# Substitutions in a nanobody designed against gamma-glutamylcyclotransferase

The target was a gamma-glutamylcyclotransferase from Hyphomicrobiales. The modelled site spanned helices, strands and loops, with nonpolar side chains, accessible backbone and several arginines.

Target sequence: MPLYFAYGANMDVAAMTTRCPKSRPLGLARLAGRRFIVMEAGYASVVRDTRTFVHGLLWDLALSDTPALDRYEEVSHGLYRKAVLPVSRRPAGFVQALIYIGSSAREGAPKSGYLENVIASARALGLPALYISHLESLLPTRC

Starting nanobody: EVQLVESGGGVVQPGGSLRLSCVASRITVSKYMMAWYRQTPGNQRDWLATILVNGNTYYADSVKGRFTVSRDNAKNTVYLQMNSLRPEDTALYYCRDGNYGYWGQGTLVTVSS

Predicted structure:
Amino acid sequence: MPLYFAYGANMDVAAMTTRCPKSRPLGLARLAGRRFIVMEAGYASVVRDTRTFVHGLLWDLALSDTPALDRYEEVSHGLYRKAVLPVSRRPAGFVQALIYIGSSAREGAPKSGYLENVIASARALGLPALYISHLESLLPTRC
Amino acid sequence: EVQLVESGGGVVQPGGSLRLSCVASRITVSKYMMAWYRQTPGNQRDWLATILVNGNTYYADSVKGRFTVSRDNAKNTVYLQMNSLRPEDTALYYCRDGNYGYWGQGTLVTVSS
Repeated sequence: MPLYFAYGANMDVAAMTTRCPKSRPLGLARLAGRRFIVMEAGYASVVRDTRTFVHGLLWDLALSDTPALDRYEEVSHGLYRKAVLPVSRRPAGFVQALIYIGSSAREGAPKSGYLENVIASARALGLPALYISHLESLLPTRC
Repeated sequence: EVQLVESGGGVVQPGGSLRLSCVASRITVSKYMMAWYRQTPGNQRDWLATILVNGNTYYADSVKGRFTVSRDNAKNTVYLQMNSLRPEDTALYYCRDGNYGYWGQGTLVTVSS
């Protein structure tokens, strides 16, 4: 079964379990050399940045769930593309994981409520406090 | 470094109950997702239940409604309450931390008449 690294909406275990009912959460991982952004479309992506990590949740993705996940990420419409990249787990080691990377590296405002839900999921998973503060810095400052 | 110690396994009749404990050291169970798995000989470890930092719980379909995961932060302990046990629940049961990926040594549960 392929491994899948979720760094955005699919860190929500309840929503992901509904979307991918045969897949299971494994634990935390991180992607080196990338930075979390909100892309112009208002959803999460990652861009190259050698100084930073993206934190997320590793899934044991059932092959039968892959079509539903691809539909959710709108791969056929070019919103996200699939890649396989190494992610690190503790105590040590890398695993190759499927990741969905947004089609644009241009940053923009998050869709209403979207980033708040990503942040809530990050807290529920226990991602590092400094990383969560970085995510919070991407929220619109107003109103 | 991190240690997870499961206990509470034993022999029980079908329909019975057991409560497993997982005592952690050098990791704070309230700061990370924690999970229970089980393994029968010759098979992969099967995921059973997860408890998140915020207290939300999730279960595999095979145990939903029968098993309950919980934790006691003061004792740094995660529990698995297993009710309505069946012979197919016979297995070695493990806890696992969701951040570092450490496993415990396991505790054996045997369900037999």

All structures and binding effects below were predicted by a model, not measured experimentally. Numbering is sequential along each chain rather than by an antibody scheme. Target residues are marked as such; all others belong to the binder.

## Step 1: Tyr100Glu

Tyr100Glu, in CDR3, gave higher predicted affinity than the starting design. Tyrosine had packed against target Arg90; glutamate kept that contact and added a salt bridge, so charge pairing probably explained the gain. Arg96 also gained a hydrogen bond to the backbone of target Leu26. Glu100 was carried forward.

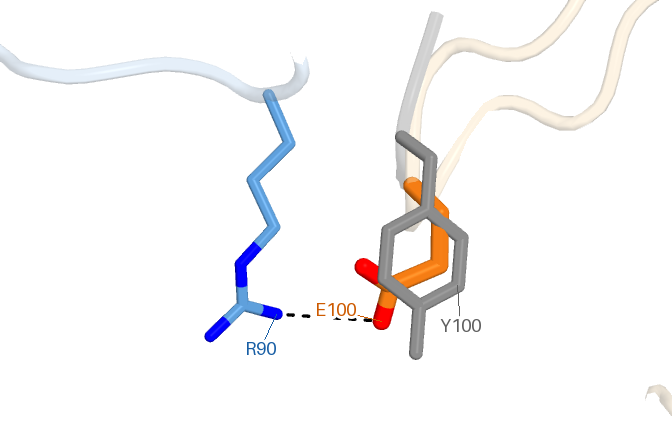
Tyr100Glu beside target Arg90, with the old side chain gray, the new one orange and the target blue. In every panel, a dashed line is a polar contact in that particular model; the text counts only contacts that most of the models share.

## Step 2: Lys31Phe, Val53Gly, Asn54Asp, Glu100Asn

Together, these substitutions had a strongly negative predicted effect relative to the best design so far. Neutral Asn100 lost the salt bridge, and Gly53 kept a backbone hydrogen bond with target Ala124 but lost valine's packing. Either loss could have contributed. Position 31 remained peripheral.

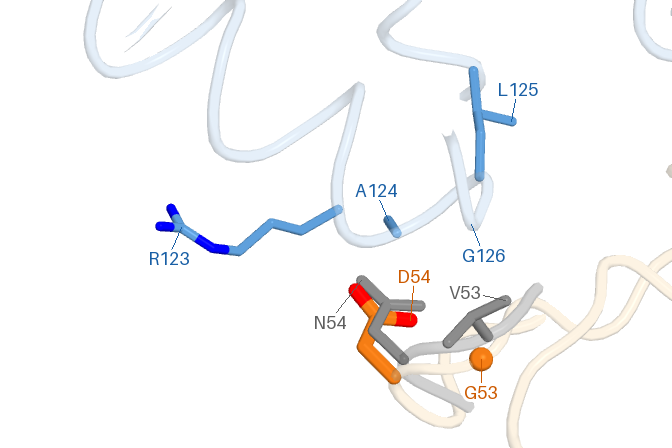
Val53Gly and Asn54Asp near target Arg123 to Gly126.

## Step 3: Gly98Met, Asn99Thr

This CDR3 pair was expected to help. Met98 preserved glycine's backbone hydrogen bond with target Leu28 and added packing along target Pro25, Leu26 and Gly27. Thr99, like asparagine, rested against target Leu28. Fuller coverage of this strand was a plausible explanation, although neither substitution was tested alone. Both were retained.

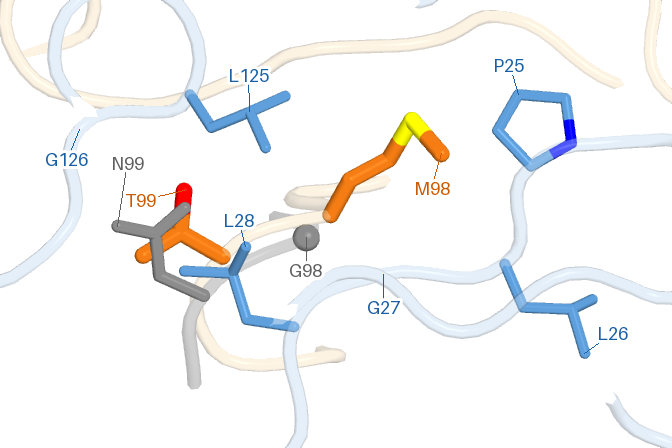
Gly98Met and Asn99Thr along target Pro25 to Leu28.

## Step 4: Thr99Val

Predicted affinity was essentially unchanged by Thr99Val. The similarly shaped valine still contacted target Leu28, suggesting that threonine's hydroxyl mattered little. Thr99 stayed.

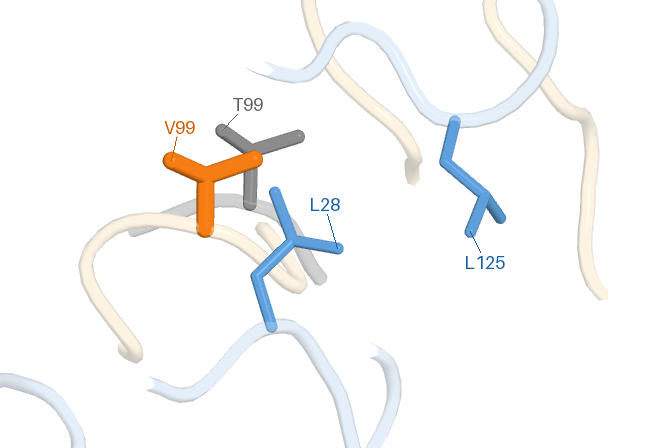
Thr99Val with target Leu28 and Leu125.

## Step 5: Leu52Phe, Tyr58Glu, Met98Ala, Tyr102Arg

Predicted affinity was much lower with this set. The variant could not be placed reliably, leaving its contacts unknown. Shortening Met98, or placing a charge where Tyr58 had met nonpolar target Val13 and Ala14, may have been costly.

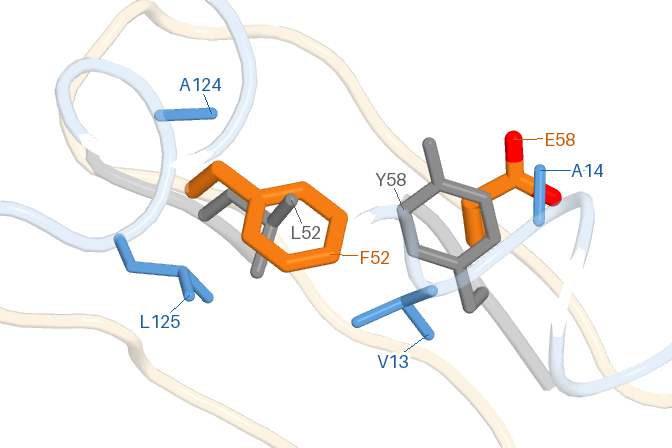
Leu52Phe and Tyr58Glu with target Val13, Ala14, Ala124 and Leu125.

## Step 6: Met33Ile, Asn54Asp, Met98Leu, Glu100Asp

This combination was expected to hurt considerably. Asp100 maintained the salt bridge, but Leu98 lost the packing along target Pro25 to Gly27, Ile33 lost contact with target Gly27, and the Arg96 hydrogen bond disappeared. The branched side chains may have followed the strand less well than flexible methionine.

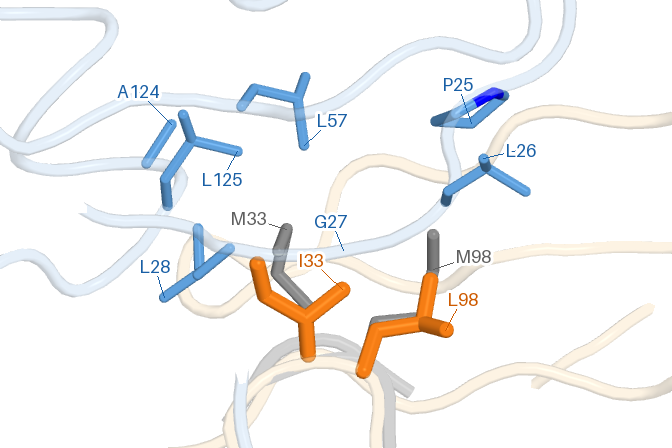
Met98Leu and Met33Ile near target Pro25 to Leu28 and Leu125.

## Step 7: Leu52Phe, Met98Leu, Glu100Tyr, Gly101Tyr

The predicted effect of these substitutions was strongly negative. No dependable binding geometry emerged, so added aromatic bulk and removal of the charge facing target Arg90 were only possible causes.

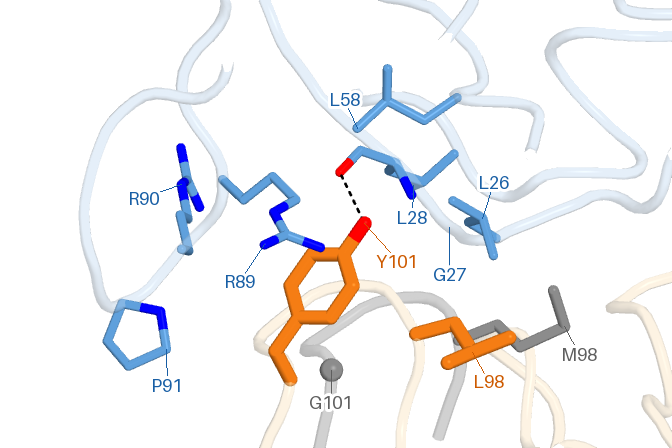
Gly101Tyr and Met98Leu near target Leu26 to Leu28 and Arg89 to Pro91.

## Step 8: Met33Phe

Met33Phe, in CDR1, was predicted to be roughly neutral. The ring kept contact with target Leu28 and Leu125 and exchanged target Gly27 for Leu57, suggesting that this nonpolar patch accepted either side chain. The best design so far kept Met33.

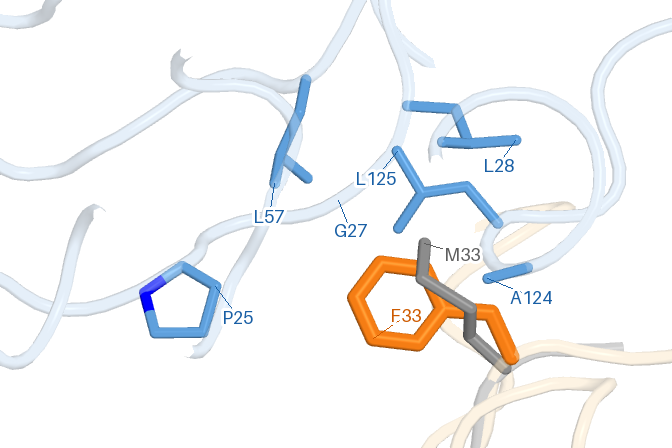
Met33Phe among target Gly27, Leu28, Leu57 and Leu125.

## Step 9: Val53Asp, Tyr58Thr, Thr99Ser, Tyr102Phe

These changes gave far lower predicted affinity. The modelled complex was too uncertain to explain why, although Val53 and Tyr58 had both covered nonpolar target surface that aspartate and threonine might suit less well.

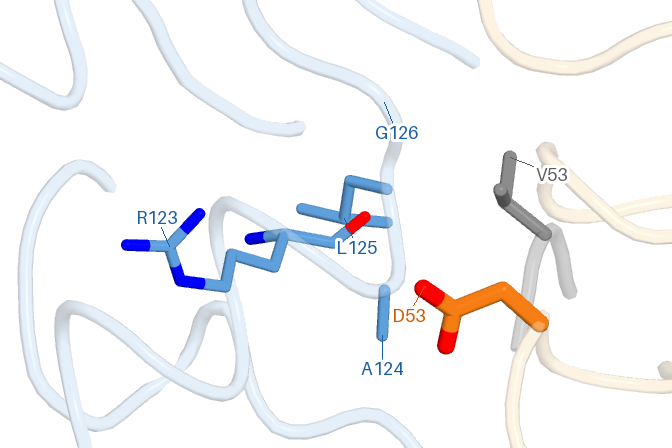
Val53Asp beside target Arg123 to Gly126.

## Step 10: Arg96Trp, Met98Leu

A large negative effect was predicted for this pair. Trp96 removed a possible repulsion from target Arg89, but it lost arginine's hydrogen bond to target Leu26 and found no stable contact. Leu98 no longer reached target Pro25. These losses apparently outweighed any electrostatic relief.

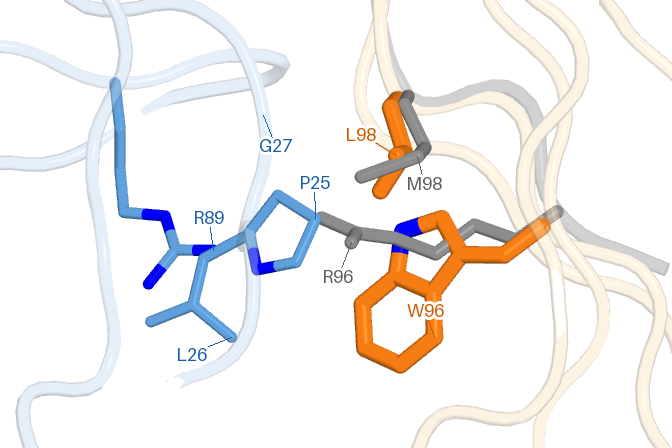
Met98Leu and Arg96Trp with target Pro25 to Gly27 and Arg89.

## Step 11: Leu52Ile, Val53Leu, Asn54Thr, Gly101Leu

This set was expected to hurt substantially. Leu101 added packing against target Gly27, Arg89 and Arg90, while Ile52, Met98 and Tyr102 lost contact with target Val13, Pro25 and Pro91, respectively. Replacing the small, flexible glycine may have shifted CDR3, but its role was not isolated.

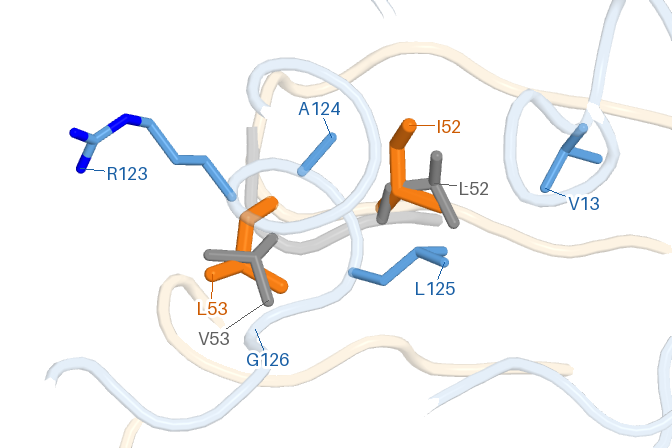
Val53Leu and Leu52Ile near target Val13 and Arg123 to Gly126.

## Step 12: Tyr58Leu, Arg96Ser, Thr99Asp, Gly101Tyr

Predicted affinity was far lower after these substitutions. Asp99 formed a salt bridge with target Arg30, Tyr101 hydrogen-bonded to target Arg89, and Leu58 reached target Thr17 and Pro25. Those gains did not explain the result; Ser96's loss of the hydrogen bond to target Leu26 was one candidate.

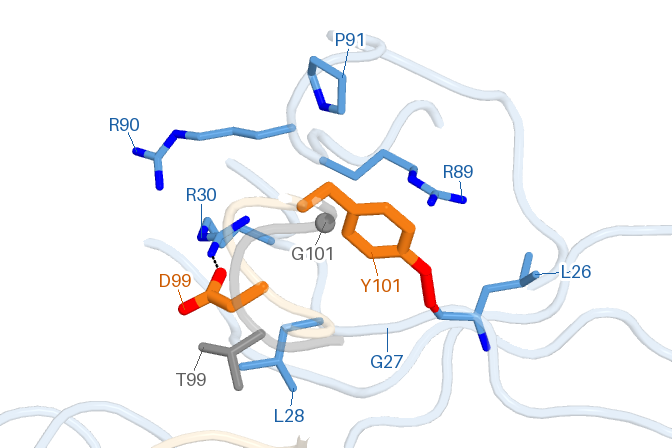
Gly101Tyr and Thr99Asp near target Leu28, Arg30, Arg89 and Arg90.

## Step 13: Leu52Val, Val53Ile, Asn54Gln, Tyr58Phe

These conservative CDR2 substitutions had a strongly negative predicted effect. Val52 lost contact with target Val13, and Ile53 with target Leu125, while Gln54 and Phe58 kept their predecessors' partners. Such modest differences did not readily account for so large a drop.

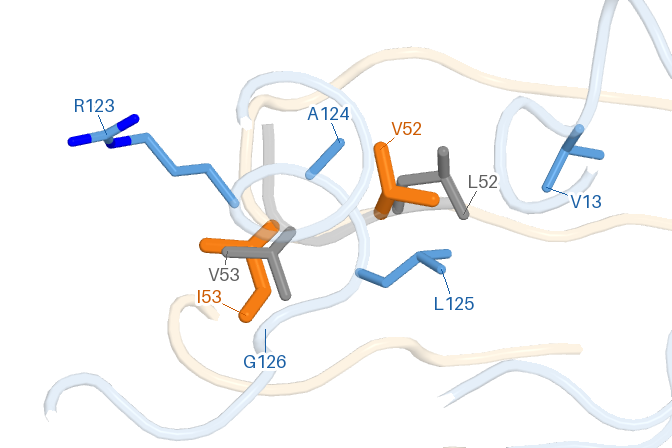
Val53Ile and Leu52Val with target Val13 and Arg123 to Gly126.

## Step 14: Met33Phe, Leu52Asp, Val53Leu, Tyr58Val

Predicted affinity was higher with this combination. Phe33 moved from target Gly27 and Leu28 to target Val13, which Asp52 no longer touched. Leu53 lay against target Ala124 and Gly126, and Val58 contacted target Val13, Ala14 and, newly, Thr17. In the framework, Tyr37 hydrogen-bonded to the backbone of target Pro25, and Asp46 formed a salt bridge with target Arg24.

Those framework contacts had also appeared in step 13, and Met33Phe alone had been neutral. Joint repacking against the target helices was therefore a plausible explanation. All four substitutions entered the best design so far.

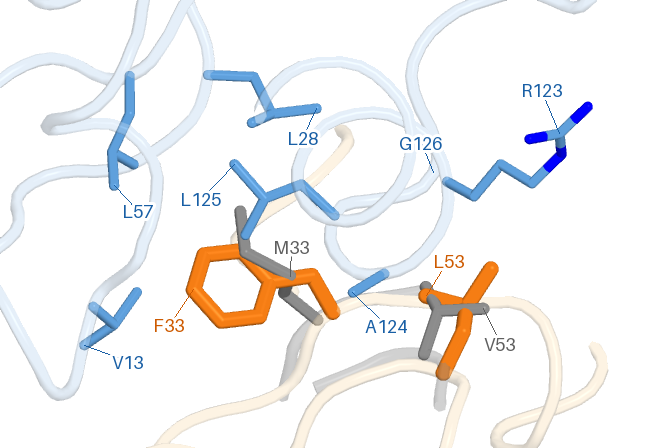
Val53Leu and Met33Phe near target Val13, Leu28 and Arg123 to Gly126.

## Step 15: Thr99Trp

Thr99Trp was expected to hurt severely. The variant had no reliable placement, but the indole was probably too large for a position beside target Leu28 that had accommodated asparagine, threonine and valine.

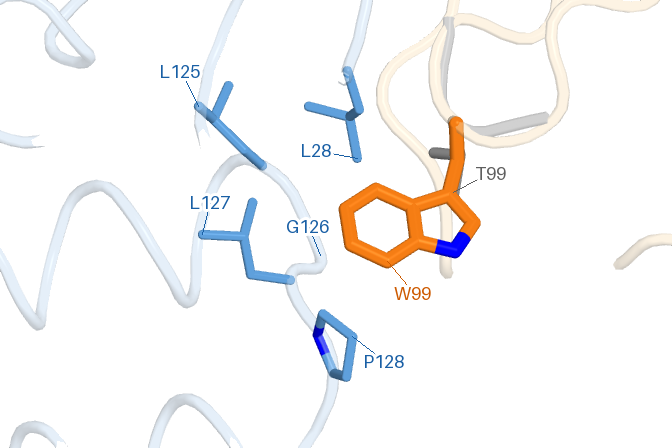
Thr99Trp, overlaid on the earlier design's pose, near target Leu28 and Leu125 to Pro128.

## Step 16: Phe33Met, Asp52Leu, Val58Phe, Met98Leu

The predicted effect of this set was large and negative. Met33 and Leu52 regained some earlier contacts, but Phe58 missed target Thr17, and Leu98 lost target Pro25 and Leu26. Reduced packing on both helix and strand may have contributed.

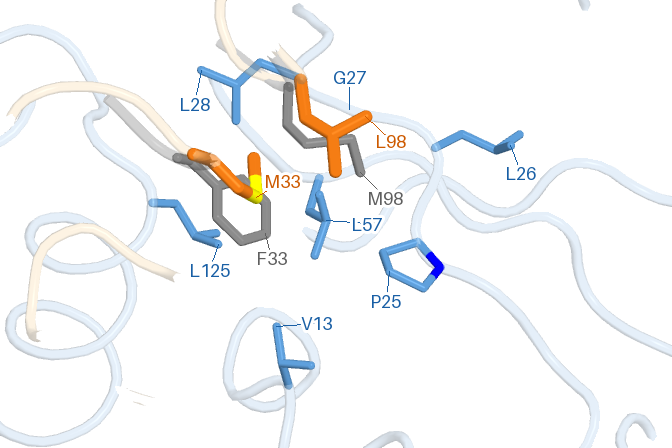
Met98Leu and Phe33Met with target Val13, Pro25 to Leu28 and Leu125.

## Step 17: Asp52Glu, Val58Ile, Met98Asn, Gly101Ser

These substitutions left predicted affinity much lower. Contacts could not be assigned with confidence, although the shorter, polar Asn98 seemed unlikely to reproduce methionine's packing.

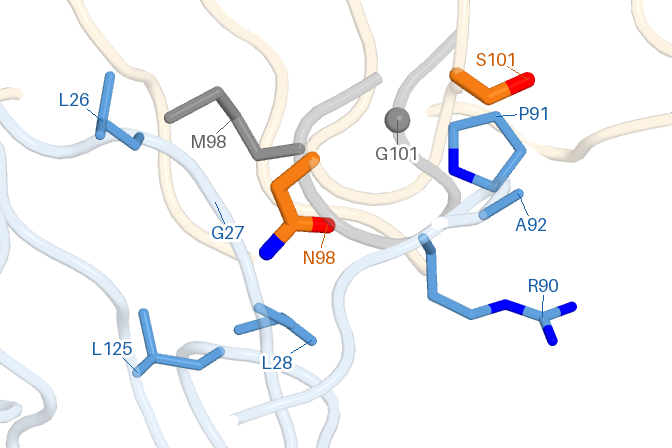
Met98Asn and Gly101Ser, overlaid on the earlier design's pose, near target Leu26 to Leu28, Arg90 and Pro91.

## Step 18: Phe33Arg, Glu100Gly

This pair had a strongly negative predicted effect. The binding mode was uncertain, but both changes could have been costly: Arg33 put a charge where phenylalanine had met target Val13 and Leu125, and Gly100 could not form a salt bridge with target Arg90.

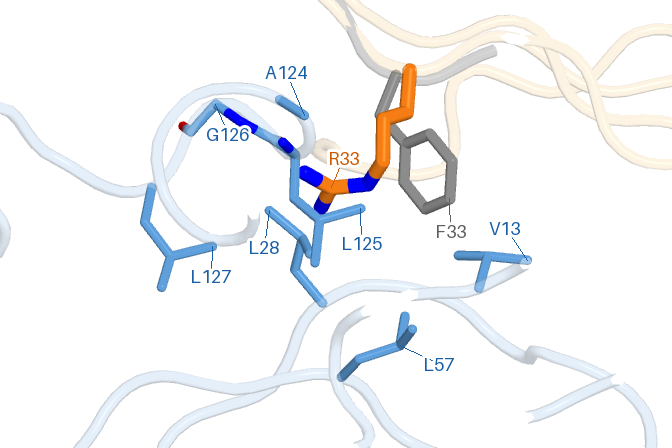
Phe33Arg, overlaid on the earlier design's pose, near target Val13, Leu28, Leu57 and Leu125.

## Final design and target preferences

The best design overall came from step 14 and carried Met33Phe, Leu52Asp, Val53Leu, Tyr58Val, Gly98Met, Asn99Thr and Tyr100Glu. Its predicted affinity was far higher than that of the starting nanobody, and its interface was modelled with confidence.

Final sequence: EVQLVESGGGVVQPGGSLRLSCVASRITVSKYFMAWYRQTPGNQRDWLATIDLNGNTVYADSVKGRFTVSRDNAKNTVYLQMNSLRPEDTALYYCRDMTEGYWGQGTLVTVSS

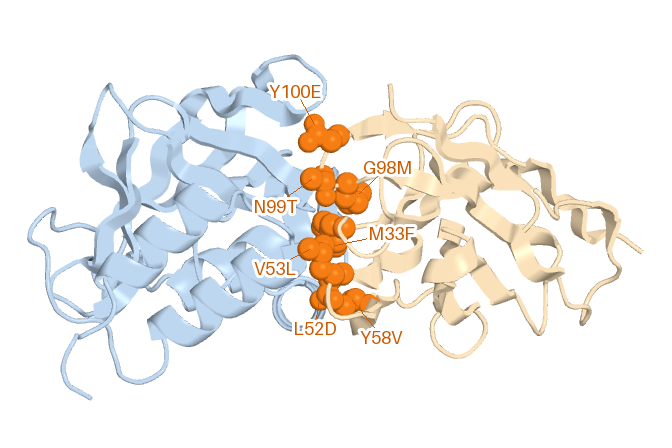
The final complex, with the target pale blue, the binder pale orange and side chains that differ from the start as orange spheres.

In CDR3, the predictions favored an acidic residue at 100 facing target Arg90, a compact residue at 99, and methionine at 98 lying along target Pro25 to Gly27. They also favored keeping Arg96, which bonded to the target backbone despite nearby target Arg89. Against the helices, they favored nonpolar Phe33, Leu53 and Val58 as a set with Asp52. Backbone hydrogen bonds from positions 53 and 98, framework contacts from Tyr37, Asp46 and Trp47, and Tyr102 against target Pro91 completed the interface.

The clearest change to avoid was tryptophan at 99. Every variant that replaced Met98, Arg96 or Gly101, or removed the charge at 100, also had much lower predicted affinity, but each carried other substitutions, so those individual preferences remained inferences.